# Editing a minibinder against endoribonuclease YbeY

The target is endoribonuclease YbeY from Candidatus Yanofskybacteria.

Target sequence: MLDLVFENQTGDVPPADGWSEEFFRSVIEQAGNQLGLANKKIELGLYLVLPERSQELNKQYRQKDKPTDVLSFPLNEHGLEEYGILPLGDIFICLEVAQQQANEMNIPPNQELARLAVHGLLHLLGYDHELSSVEEKKMIDLQEKILEAIFKNLNI

Starting binder, the first working design: RELSDDEFVALQREAARAARRNPALWMVYRGFRRATPGISVNEVLADPERKREYAAFFQYLLEEAQ

Every structure and binding outcome here is computed rather than measured.

## Mutant 1: p.Tyr29Phe and p.Arg33Ala

Should we expect these two helix 2 edits to boost binding?

Result: No, expect little change, so the working design stays. Phe29 keeps the tyrosine's packing against target Leu75 and Glu77 but cannot hydrogen-bond to Glu77. Ala33 gives up a salt bridge to the same glutamate. These two polar links appear dispensable here.

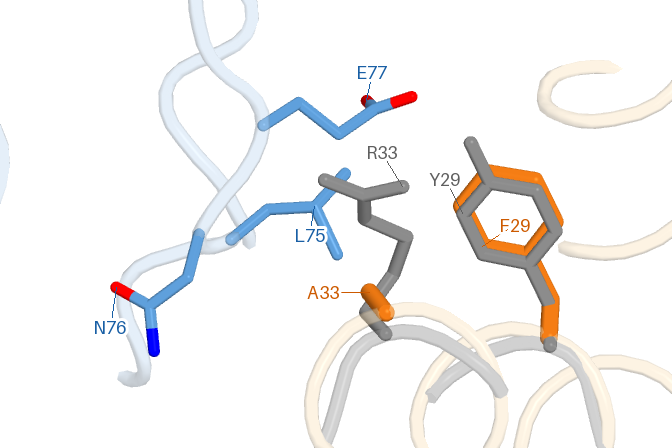
The p.Tyr29Phe and p.Arg33Ala edits, with old side chains gray, new ones orange, and target Leu75, Asn76 and Glu77 blue. In every panel, a dashed line is a polar contact in that particular model; a bond that most other predictions lack is treated as absent in the text.

## Mutant 2: p.Glu64Gln

Does p.Glu64Gln, in helix 4, weaken or strengthen the predicted association?

Result: It does neither, and is not kept. Neither side chain makes lasting contact with the target, which probably explains why removing the charge matters little.

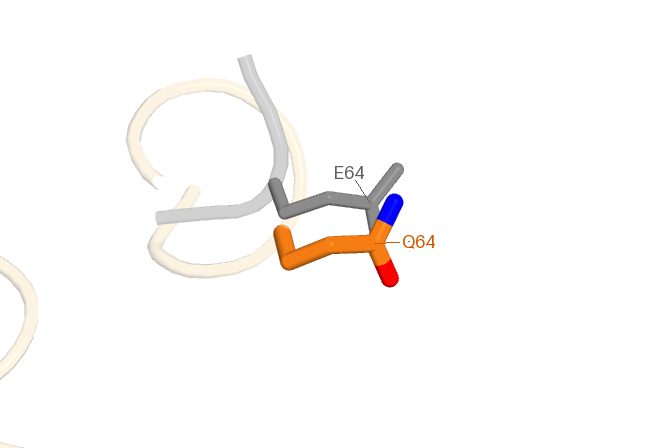
The p.Glu64Gln edit, with no target residue near enough to draw.

## Mutant 3: p.Asp5Asn

Is p.Asp5Asn, in helix 1, predicted to help, hurt or be neutral?

Result: Neutral, so the binder retains Asp5. Acid and amide alike only graze target Tyr83, suggesting that little depends on this charge.

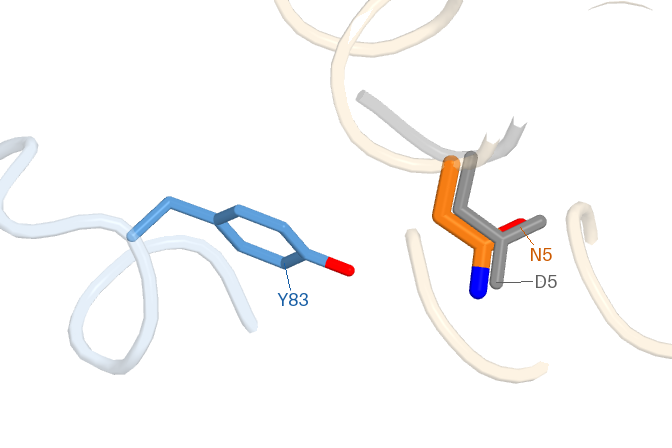
The p.Asp5Asn edit beside target Tyr83.

## Mutant 4: p.Trp26Tyr

Is p.Trp26Tyr, in helix 2, bad news for binding?

Result: Yes, predicted binding suffers, and the edit is dropped. Binder Trp26 rests against target Leu75 and Asp90 and hydrogen-bonds to the latter. Tyrosine preserves the Asp90 contacts but loses Leu75, while binder Arg20 and Arg30 each lose a hydrogen bond to the target backbone. The larger indole may fill this space better.

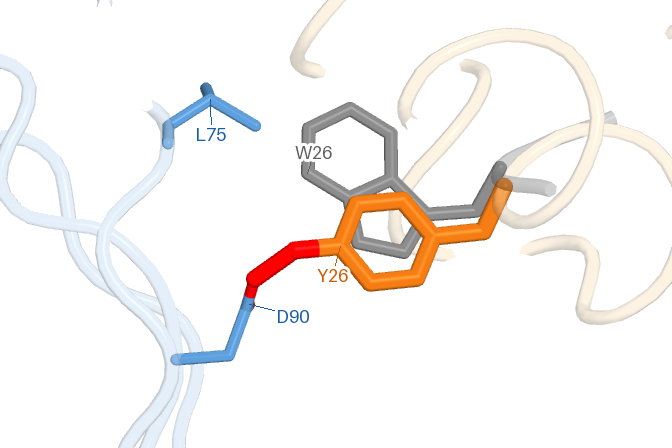
The p.Trp26Tyr edit with target Leu75 and Asp90.

## Mutant 5: p.Arg20Tyr

Should we expect a boost from p.Arg20Tyr in helix 1?

Result: No, expect a steep decline, so the binder keeps Arg20. This arginine lies against target Val5 and Gly45, hydrogen-bonds to the Gly89 backbone and forms a salt bridge with Asp90. Uncharged tyrosine probably cannot replace that network, though the mutant has no reliable bound model to inspect.

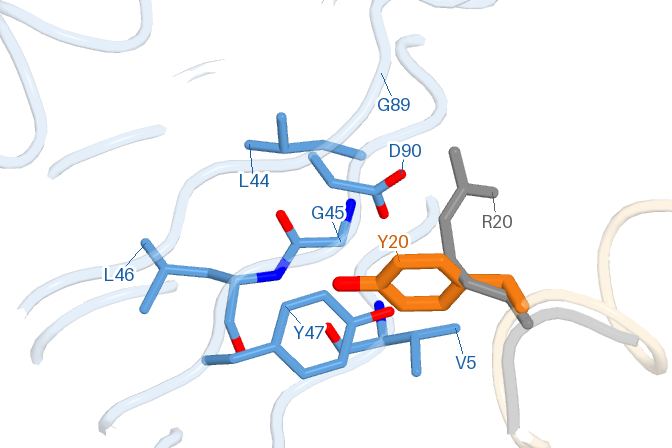
The p.Arg20Tyr edit overlaid on the working design's pose, near target Val5, Gly45, Gly89 and Asp90.

## Mutant 6: p.Arg17Ser and p.Arg21Met

Do these helix 1 edits weaken or strengthen the modelled association?

Result: They weaken it greatly and are discarded. Binder Arg17 pairs with the charge of target Asp3, and binder Arg21 leans on target Val5. The mutant cannot be placed with confidence, so its contacts are unknown. Losing two positive charges beside an acidic strand is a plausible cause, but neither edit can be singled out.

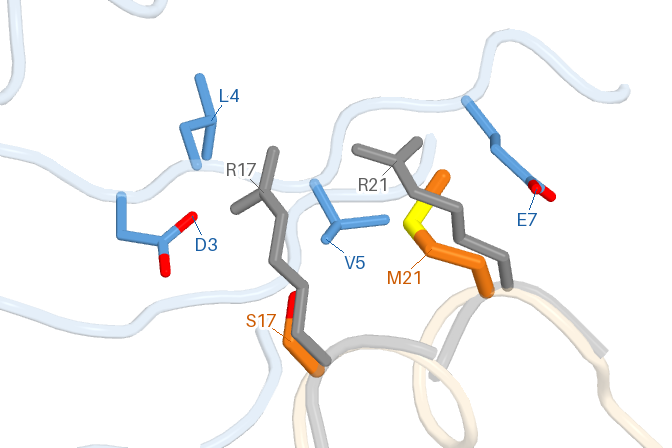
The p.Arg17Ser and p.Arg21Met edits overlaid on the working design's pose, near target Asp3, Val5 and Glu7.

## Mutant 7: p.Arg30Phe

How does p.Arg30Phe, in helix 2, rate: helpful, harmful or neutral?

Result: It helps predicted binding greatly and enters the working design. Binder Arg30 touches target Leu75, forms a salt bridge with Asp90 and hydrogen-bonds to the backbone of Phe73 and Pro74. Phenylalanine trades all this for packing against target Tyr61 and Phe73. Binder Trp26 also exchanges target Leu75 for Leu57 and Phe73. This patch seems to suit an aromatic ring, which can cover nonpolar surface without the cost of burying a charge.

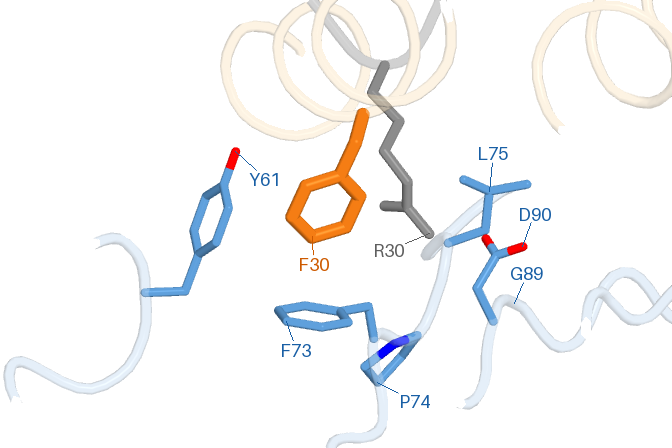
The p.Arg30Phe edit among target Tyr61, Phe73, Pro74, Leu75 and Asp90.

## Mutant 8: p.Arg20Tyr and p.Arg21Asn

Does this helix 1 pair spell trouble for binding?

Result: Yes, predicted binding suffers badly, and both arginines stay. In the working design, both touch target Val5, and they form salt bridges with target Asp90 and Glu7 respectively. Neither replacement is charged, and no dependable bound arrangement emerges. Given mutant 5, p.Arg20Tyr could account for the loss, leaving the effect of p.Arg21Asn uncertain.

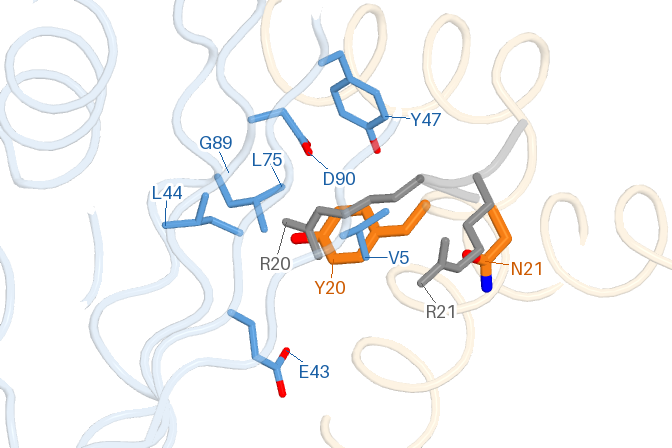
The p.Arg20Tyr and p.Arg21Asn edits with target Val5, Leu44, Tyr47, Gly89 and Asp90.

## Mutant 9: p.Val41Ala and p.Asn42Asp

Are these helix 3 edits likely to boost binding?

Result: No, expect a large decline, and neither is kept. Like valine, binder Ala41 makes a backbone hydrogen bond with target His78 and touches Leu80, but it loses Gly79. Binder Asp42 settles against that glycine, whereas asparagine only brushes it and target Glu82. Binder Arg13 and Tyr29 also lose their links to target Glu77. Reduced bulk at 41 or added negative charge near target Glu82 could be responsible.

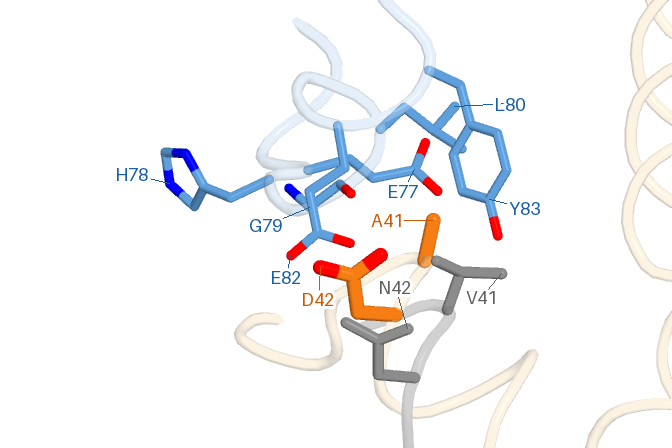
The p.Val41Ala and p.Asn42Asp edits beside target His78, Gly79, Leu80 and Glu82.

## Mutant 10: p.Trp26Tyr and p.Arg33Tyr

Is the predicted association weaker or stronger with these two helix 2 tyrosines?

Result: Weaker, so the working design stands. Binder Tyr26 holds on to target Asp90 and Phe92 but lacks tryptophan's contacts with Leu57 and Phe73. Binder Tyr33 still touches target Glu77, without the salt bridge, and binder Met27 and Phe30 lose target Tyr61. Mutants 1 and 4 point to the smaller ring at 26 as the likelier cause.

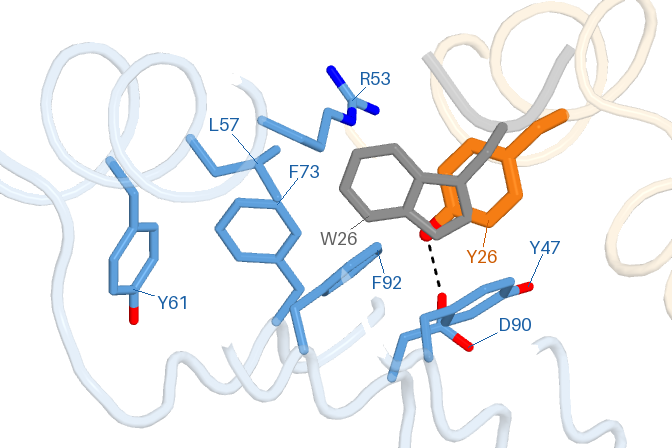
The p.Trp26Tyr edit with target Leu57, Tyr61, Phe73, Asp90 and Phe92.

## Mutant 11: p.Pro37Glu and p.Asn42His

Do these edits, in a loop and helix 3 respectively, help, hurt or make no difference?

Result: They help predicted binding, and both join the working design. Binder Pro37 has no steady partner, whereas Glu37 lies against target Asn76 and hydrogen-bonds to it. Binder His42 turns glancing contacts with target Gly79 and Glu82 into closer packing and adds a hydrogen bond to the Gly79 backbone. Either edit, or both, may supply the gain.

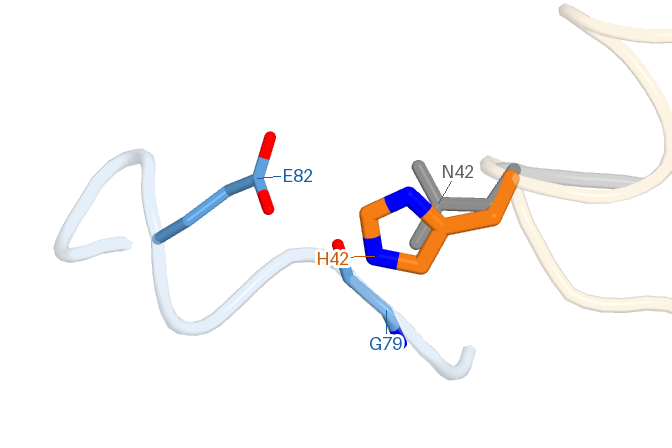
The p.Asn42His edit with target Gly79 and Glu82.

## Mutant 12: p.Met27Pro

Is p.Met27Pro, in helix 2, bad news for binding?

Result: Yes, computed binding falls sharply, and the edit is dropped. Binder Met27 only skims target Arg53, Gln60 and Tyr61, and proline makes no stable contact. Lacking a backbone amide hydrogen, proline may distort the helix. That would fit the changes elsewhere: binder Trp26 loses target Leu57, and binder Arg20 loses its packing with target Leu44 and hydrogen bond to Tyr47.

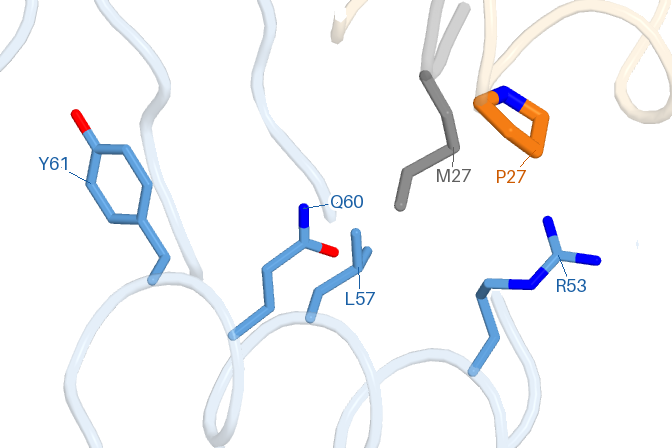
The p.Met27Pro edit near target Arg53, Leu57, Gln60 and Tyr61.

## Mutant 13: p.Ala15Gly

Should we expect p.Ala15Gly, in helix 1, to boost binding?

Result: Yes, a boost is predicted, and Gly15 enters the working design. Neither residue steadily touches the target. Elsewhere, binder Phe30 gains contact with target Leu75, while binder Arg20 loses a backbone hydrogen bond to target Tyr47. The contacts do not clearly explain the gain.

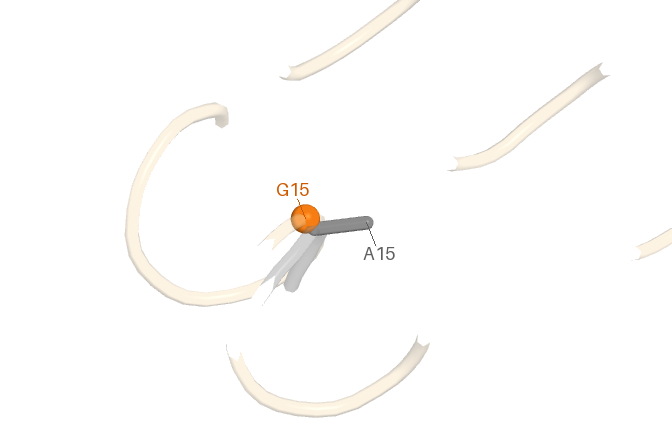
The p.Ala15Gly edit, with no target residue close enough to show.

## Mutant 14: p.Tyr29Leu and p.Glu37Arg

Do these edits, in helix 2 and the following loop, weaken or strengthen the modelled association?

Result: They weaken it severely and are discarded. Binder Tyr29 rests on target Leu75, but leucine finds no lasting partner, and binder Phe30 loses Leu75 too. Binder Arg37 merely grazes target Asn76, without glutamate's hydrogen bond. Both edits plausibly loosen the hold on this target loop, though their shares are unknown.

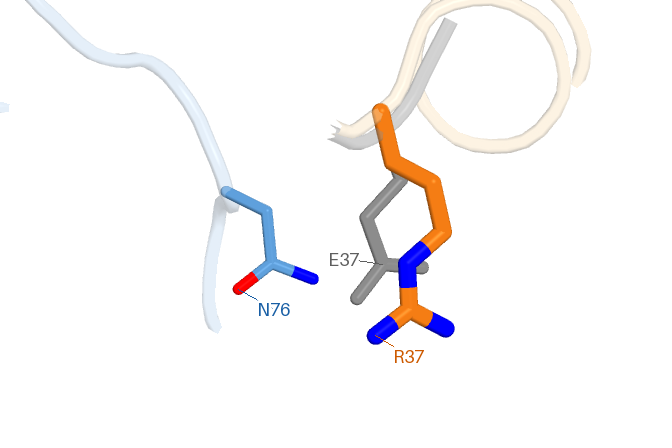
The p.Glu37Arg edit beside target Asn76.

## Mutant 15: p.Val41Gln

Is p.Val41Gln, in helix 3, predicted to be helpful, harmful or neutral?

Result: Neutral, so the binder keeps Val41. Glutamine preserves the backbone hydrogen bond with target His78 and the packing against Gly79, and adds contact with Leu80. A bond between backbones needs no particular side chain, which may explain why this swap is tolerated.

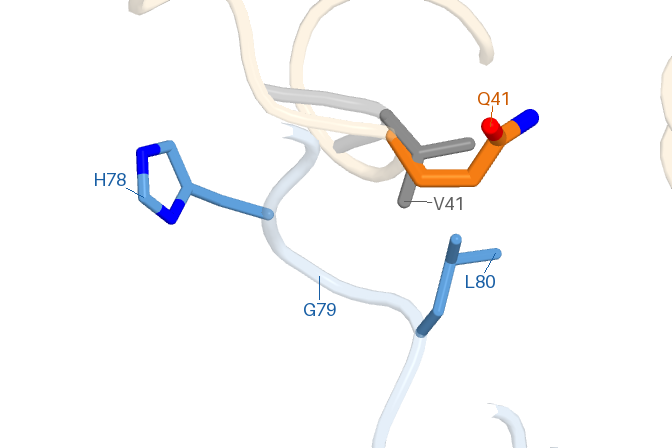
The p.Val41Gln edit with target His78, Gly79 and Leu80.

## Mutant 16: p.Met27Asp and p.Glu37Pro

Do these edits, in helix 2 and the following loop, spell trouble for binding?

Result: Yes, predicted binding suffers, and neither is kept. Binder Met27 by now lies against target Tyr61, whereas aspartate forms a salt bridge with target Arg53. Restoring binder Pro37 removes the contacts with target Asn76, and binder Pro23 loses its backbone hydrogen bond to target Arg53. The new salt bridge apparently cannot offset the combined losses.

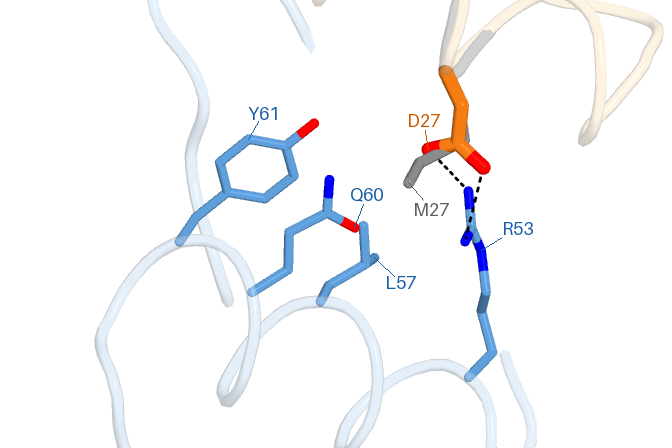
The p.Met27Asp edit near target Arg53, Leu57, Gln60 and Tyr61.

## The final design

The best design carries p.Ala15Gly, p.Arg30Phe, p.Pro37Glu and p.Asn42His. It is predicted to bind far better than the start, with a confidently modelled interface.

Final sequence: RELSDDEFVALQREGARAARRNPALWMVYFGFRRATEGISVHEVLADPERKREYAAFFQYLLEEAQ

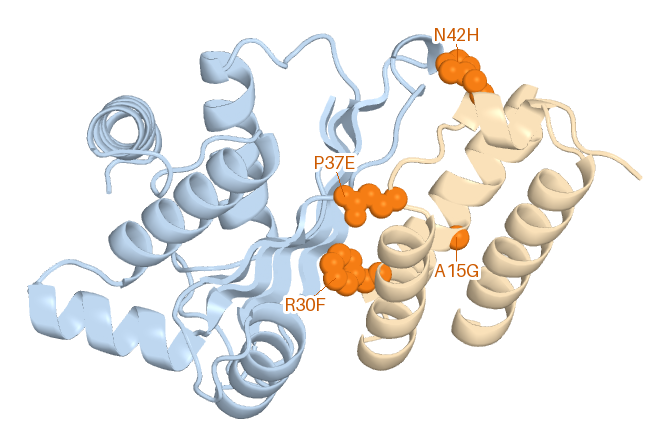
The final complex, with the target pale blue, the binder pale orange and side chains that differ from the start as orange spheres.

## What this target wants from a binder

On binder helix 2, the predictions favor aromatic side chains: Phe30 against target Tyr61, Phe73 and Leu75, and Trp26 against target Leu57, Phe73 and Phe92, with a hydrogen bond to Asp90. A ring at binder position 29 may also matter, though its hydroxyl seems optional.

On helix 1, they favor arginines facing target acids, most clearly binder Arg20 with target Asp90. Binder Arg17 and Arg21, facing target Asp3 and Glu7, are supported only by combined edits. Binder Gly15 is favored for unclear reasons.

Along the target loop from Asn76 to Gly79, they favor binder Glu37 and His42 as a pair, with valine or glutamine at 41.

They argue against tyrosine at binder position 20 or 26 and proline at 27, and against pairing Ser17 with Met21, Ala41 with Asp42, Leu29 with Arg37, or Asp27 with Pro37.